Student: The target is a thymidylate kinase-like domain-containing protein from Actinomycetes, possibly just one domain of it: MLIEFSGIDGAGKTTFVERVMRLFNSAGVPCYQRSFPSTFKRVAADLAVAAGHRHWSGLFPPNEIETAHAFEMLNLVSQQLLPLDLDRQVIVTDTYVSKWLADSILWKSDAAERLGLVYGGLPAPDLSFRLQVSVDEAARRIAERPKGDHPQKIGPDSVLGRYAAAYEQAAPLVPYPRETVFTETGLAESWKQIQETIVDRVQAGGRHQALLDAVRHAP

The starting design is a 67-residue minibinder: MRFFRFKRFYFQFRLFDGSIALFVRNGRDNRIPYFLFKDKDSPEFKRVKRRLKESLGPSDFFLDISP

A model of the two together, with the target as the first chain:
């Protein structure tokens, strides 16, 4: 089973990835997190920094970079997922097609629709959760982190706003169905919806039945 | 499915300063060799591009992404 989470920083992705892994592993179903980092974009960023830019977009044109990234991901994801038996294990990711299309829009690639078609060659997730939260609530959650990773990648609040808009614009371009989960009021209520959706999918699919037994007998 | 099983990817870019970047992505290698050339008319670029095209195998992919 392949599960995707998408949404801005502060939407709940890390919390729900950890909870999904705990849910399946505690039931005896192997569950692993996977990320698909771009080596190409890393090297492009390093070249741009060496040339005095803050980001690869200062030196590399967006349409070309996002196109190269799409082809890199077709190869990388296929190499990493094809050997796996997804009927016997669960892969959860917060870095997949939804994020890559939002990134392409954020960096003003006008190829995002064509990139959606290219990414359609990748395995569709069995479940994809589109996490939505207001920028203000997301910012509040980030500020409340007791020992945050405060990377240069987290800019001012305007960065969250631009990402939120990019995810909204990317939504119709994602080539597979997604479930929207509003996390505004709290992560506990959102987790209940996510867990129920996972249980329903496992029940309908006839795979990973050990989860159903564990959920029925949960204290 | 097995849409992309290429051993190597070659990405060619025209950068905003007019230079050409030619990347060689190897599927498992975390190092990505690259070449920088002043422009598309550089004799060095023409030589490297010709040698690269002559060495392409059936499992290699060349992507010339120029604006």

How does it sit on the target?

Tutor: Its strands and loops lie against a mostly helical surface. Binder F13, L15, F16, F23 and Y34 cover a hydrophobic patch that includes target F40, V43, L47, L59 and F60. Binder F61 and L63 meet target F71, while binder R25 forms a salt bridge with target E72. All structures here are modelled, and the effects on binding are computed estimates that no experiment has tested.

Student: With that design as the template, what does the mutation R25Y do?

Tutor: It is predicted to impair binding. Tyrosine lacks the positive charge that pairs with target E72, which may be the cost in this design. The variant has no reliable pose, so its contacts are unknown.

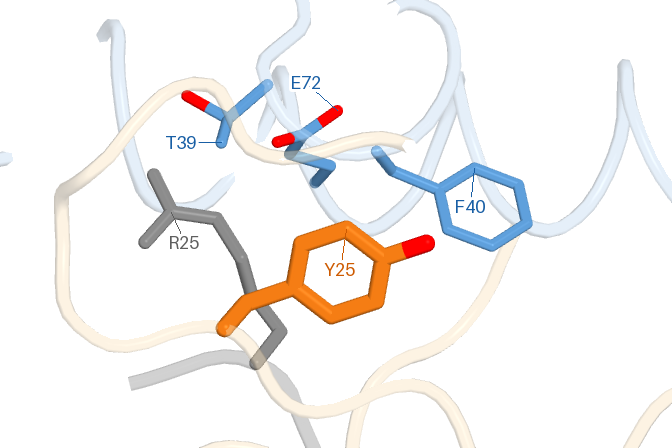
R25Y near target T39, F40 and E72, with the old side chain gray, the new one orange and target residues blue. Here and below, any dashes link polar atoms that lie close in one sampled model; only those that persist from model to model count as bonds in the text.

Student: And R14N+R25Y?

Tutor: The pair scores below the template. Binder R14 only grazes target P61, and replacing it does not rescue the tyrosine variant, whose placement is again uncertain.

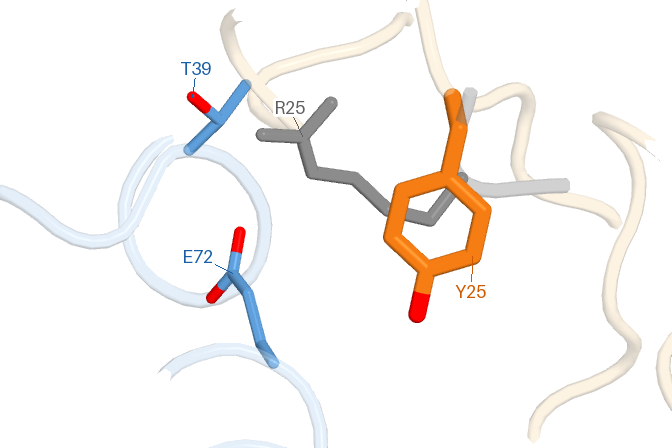
R25Y from the paired mutations, beside target T39 and E72.

Student: What about F9N+F13M+I65L+P67N?

Tutor: This trial comes out ahead in the prediction and becomes the template. Binder M13 keeps target E64 and I65 but loses F40, F60 and A68. Binder L65 keeps target E64 and T67, binder N9 only brushes target N75, and binder N67 has no stable partner. These thinner contacts don't explain the gain, and no single mutation can take the credit.

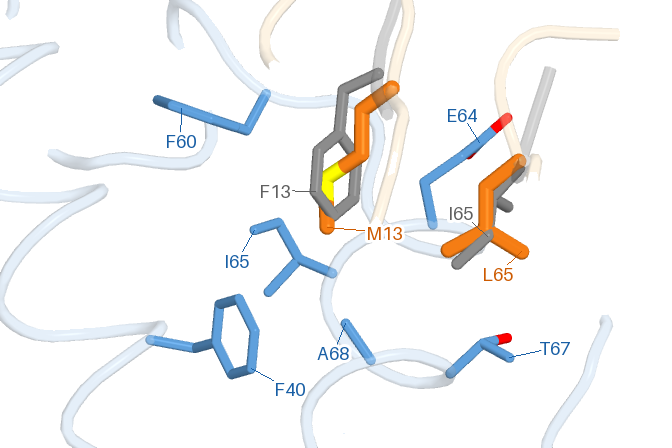
F13M and I65L among target F40, F60, E64, I65, T67 and A68.

Student: How does L15Y+F16Y+F23L+I32V fare?

Tutor: It is predicted to diminish binding sharply, and no dependable pose emerges. In the template, L15 and F16 cover target L59 and F60, while binder F23 and I32 share target F40. Adding hydroxyls at one end of this greasy patch and shrinking side chains at the other may spoil the fit.

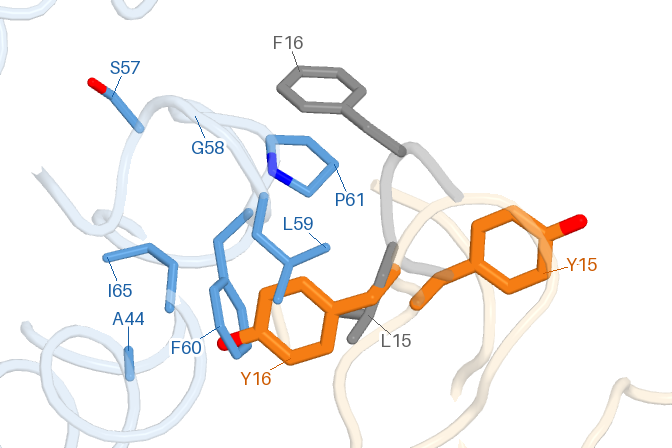
L15Y and F16Y around target L59, F60 and P61.

Student: What happens with F16I?

Tutor: It is predicted to improve binding and is carried forward. Isoleucine keeps the backbone hydrogen bond to target L59 and the packing against L59, F60 and P61, so a ring seems unnecessary here. Elsewhere, binder M1 and G27 lose contacts with target P123 and Q79, leaving the reason for the gain unclear.

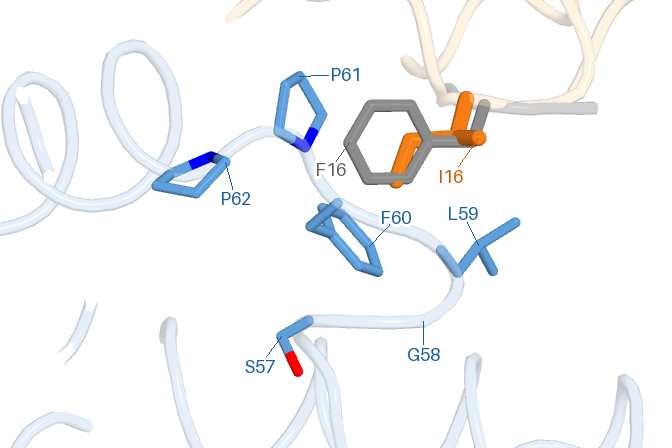
F16I beside target L59, F60 and P61.

Student: And F3R+F23A+Y34R+F61Y?

Tutor: That scores far below the template and cannot be placed reliably. Binder F23 and Y34 normally share target V43 and L47, while binder F3 meets target L82 and binder F61 meets target F71. Removing a central ring and bringing charges to nonpolar surfaces could both hurt, though their effects aren't separated.

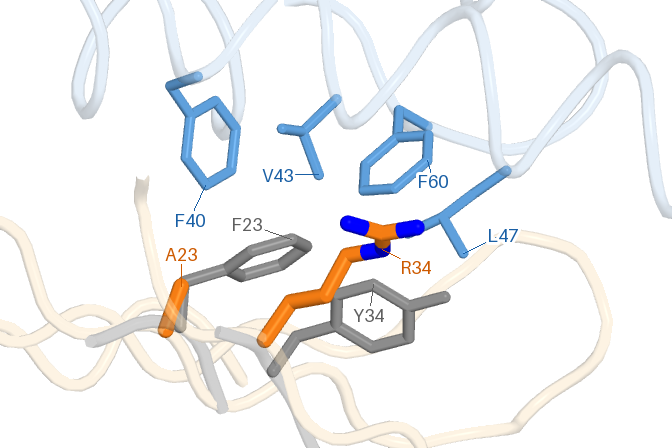
F23A and Y34R with target F40, V43, L47 and F60.

Student: What does R2Y+F4L+M13E+L63F give?

Tutor: It comes out far behind in the prediction, with no trustworthy pose. Binder M13 lies against target F40, F60 and E64, so glutamate would put a negative charge beside two rings and another acid. That is one plausible cause, but binder F4 and L63, both touching target F71, change too, as does the peripheral R2.

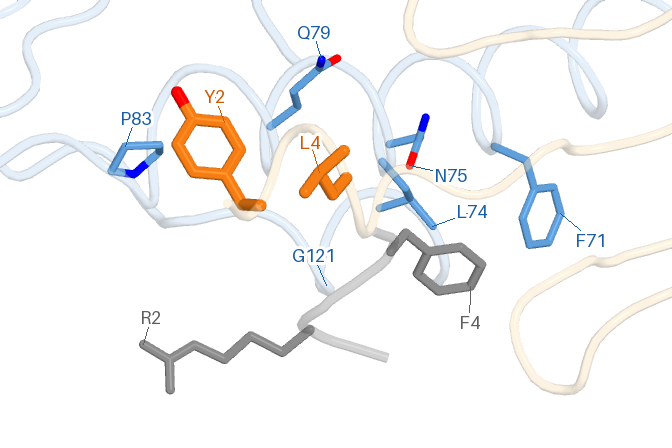
F4L and R2Y near target F71, L74, N75 and G121.

Student: How about M13F+R14N?

Tutor: This pair is predicted to boost binding and makes the new template. The restored F13 contacts target F60, E64, I65 and A68, and binder N14 gains a backbone hydrogen bond with target E64, where arginine only skimmed P61. Either could help, although binder F4 and F61 also lose contact with target F71.

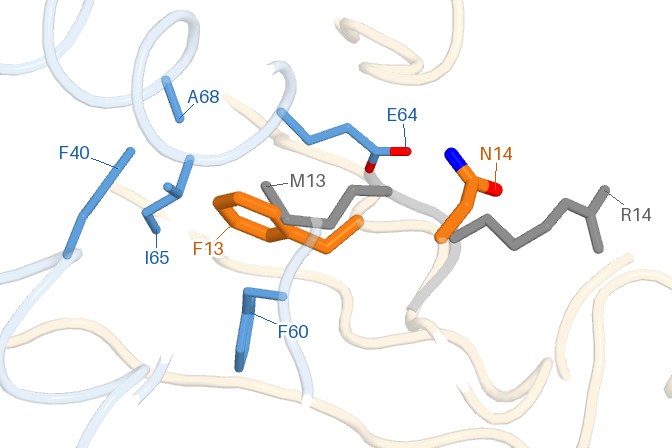
M13F and R14N with target F40, F60, E64, I65 and A68.

Student: What follows from L15F+D17A?

Tutor: It is predicted to impair binding severely, leaving the pose unresolved. Binder L15 rests on target L59 and F60, whereas binder D17 hardly reaches L59. A ring may fit poorly in the leucine's space, but losing the aspartate could also matter.

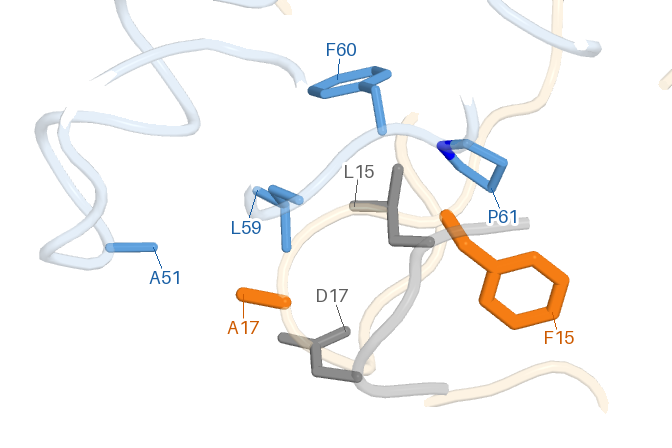
L15F and D17A near target L59, F60 and P61.

Student: What does R25Y do on the present template?

Tutor: Here it scores above the template and is kept. In this background R25 lies against target F40 and N75, without its original salt bridge. Tyrosine contacts target F40, E72 and N75 and hydrogen-bonds to N75, while binder F61 regains target F71. The same mutation was unfavorable at the start, perhaps because there was then a charge pair to lose.

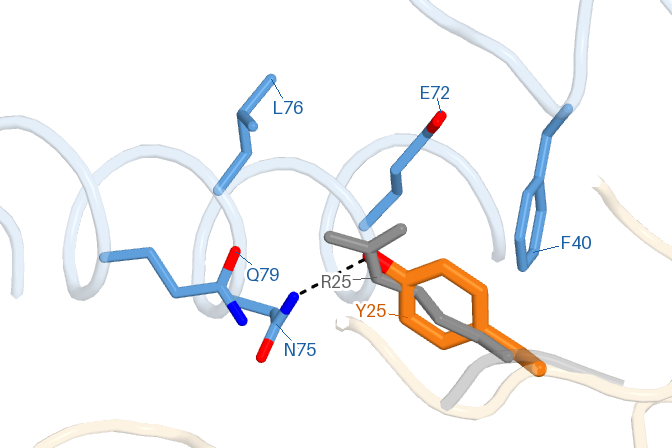
R25Y among target F40, E72 and N75.

Student: And F6Y?

Tutor: It is predicted to diminish binding greatly. Binder F6 sits against target F71 and N75, and tyrosine adds only a hydroxyl. That group may lack room or a hydrogen-bond partner, but without a credible pose this remains a guess.

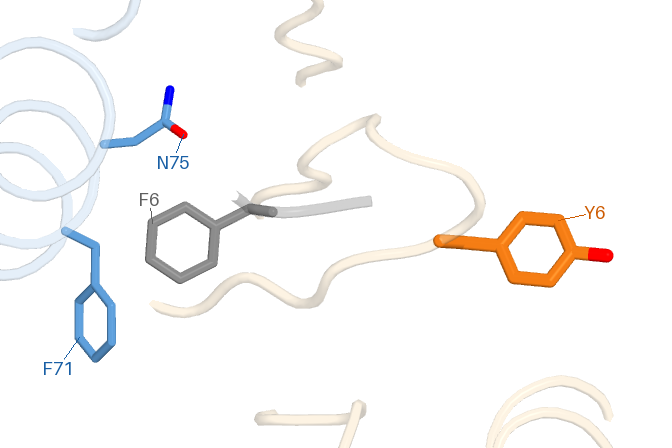
F6Y beside target F71 and N75.

Student: How does N14H+Y25H+L36Y+L65V compare?

Tutor: It scores far below the template. Binder H14 retains the backbone bond with target E64, but binder H25 leaves target N75 and bonds to E72 instead. Binder Y36 loses the leucine's contact with target L47, and the shorter V65 no longer reaches target T67. Binder F23 also lets go of target L47, so several small losses may add up.

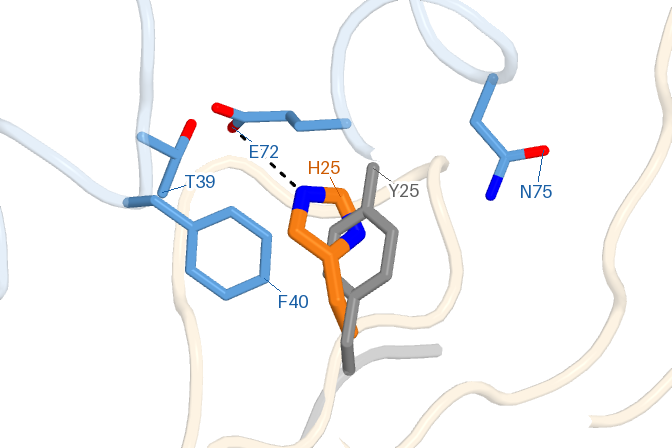
Y25H with target T39, F40, E72 and N75.

Student: What about F11V+I16L?

Tutor: This trial comes out behind in the prediction. Binder L16 preserves the isoleucine's contacts, including the backbone bond to target L59. Binder F11 spans target F40, A68 and F71, whereas valine reaches only F40. That makes the missing ring the likelier cause, though the trial doesn't isolate it.

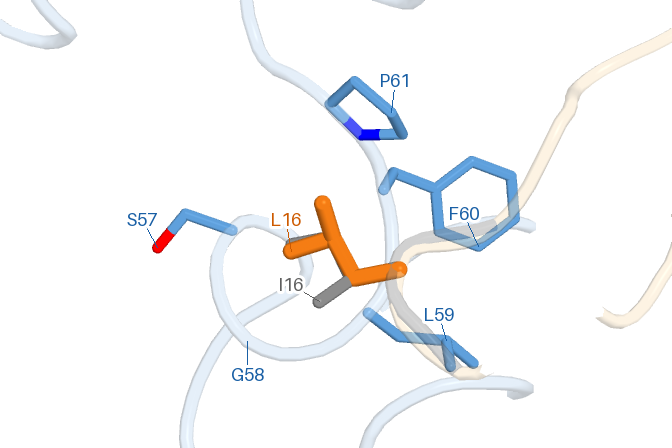
I16L beside target L59, F60 and P61.

Student: And L65Y?

Tutor: It is predicted to impair binding. Tyrosine still touches target E64 and T67, but trades packing against A68 for a hydrogen bond to its backbone, and binder F61 loses target F71. The new bond apparently doesn't repay the cost of fitting a bulkier side chain.

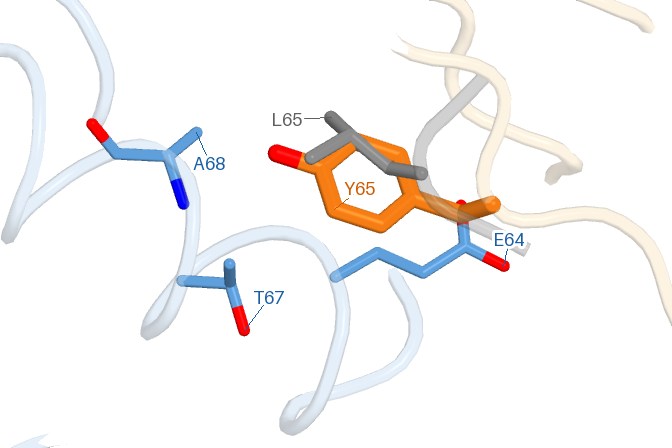
L65Y with target E64, T67 and A68.

Student: What comes of F3I+F13L+N30D+L65Q?

Tutor: It comes out far behind in the prediction, with no convincing placement. In the template, F3 meets target S78 and L82, N30 makes a backbone hydrogen bond with target R42, and F13 and L65 share target E64 and A68. Losing two rings and making position 65 polar may erode that packing, but the blame cannot be divided.

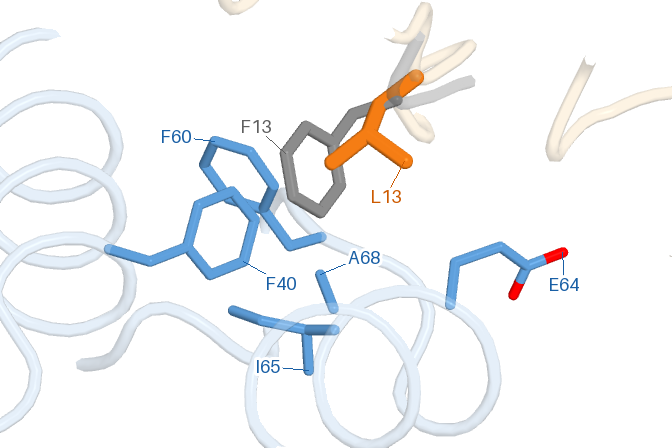
F13L among target F40, F60, E64, I65 and A68.

Student: What does F6I do?

Tutor: It scores about level with the template, which keeps F6. Isoleucine gives up the contacts with target F71 and N75 and forms no lasting new ones. Those contacts therefore seem dispensable, suggesting that the trouble with F6Y comes from the added hydroxyl.

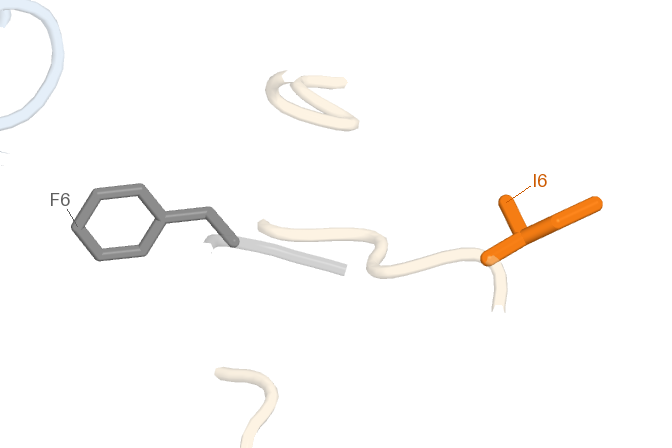
F6I, with no target residue close enough to be drawn.

Student: And L15V?

Tutor: It is predicted to diminish binding drastically, and the pose becomes uncertain. Valine is shorter and branches nearer the backbone, so it may not reach target L59 and F60 as leucine does. The variants with larger rings here also fall far behind, which suggests a tight shape requirement, although they carry other mutations.

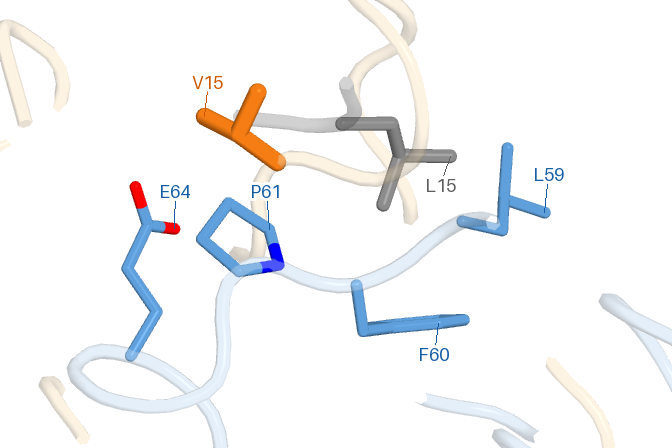
L15V near target L59, F60, P61 and E64.

Student: Where does that leave the design?

Tutor: The best overall carries F9N+R14N+F16I+R25Y+I65L+P67N. It scores far above the start and has a confidently predicted interface. Its sequence is: MRFFRFKRNYFQFNLIDGSIALFVYNGRDNRIPYFLFKDKDSPEFKRVKRRLKESLGPSDFFLDLSN

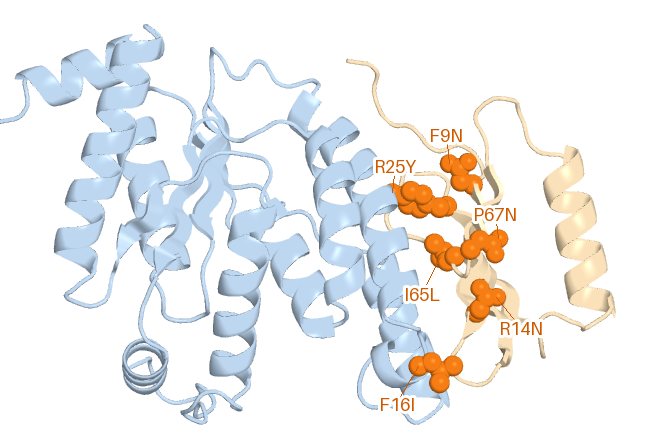
The final complex, with the target pale blue, the binder pale orange and side chains that differ from the start as orange spheres.

Student: What does this target want from a binder?

Tutor: The predictions favor a closely fitted hydrophobic face. Aromatic binder residues F11, F13, F23 and Y34 cover target F40, V43, L47, F60, A68 and F71. Aliphatic L15 and I16 suit the target's L59 to P61 stretch, and leucine is preferred to tyrosine at binder position 65. Hydrogen bonds supplement this packing, from binder N14, I16 and Y25 to target E64, L59 and N75 respectively, although Y25 is favored only in the later background, where arginine lacks its salt bridge.

They argue against valine at binder position 15 and tyrosine at 6. Less certainly, because those mutations come in groups, they also discourage replacing the central rings with small or charged side chains.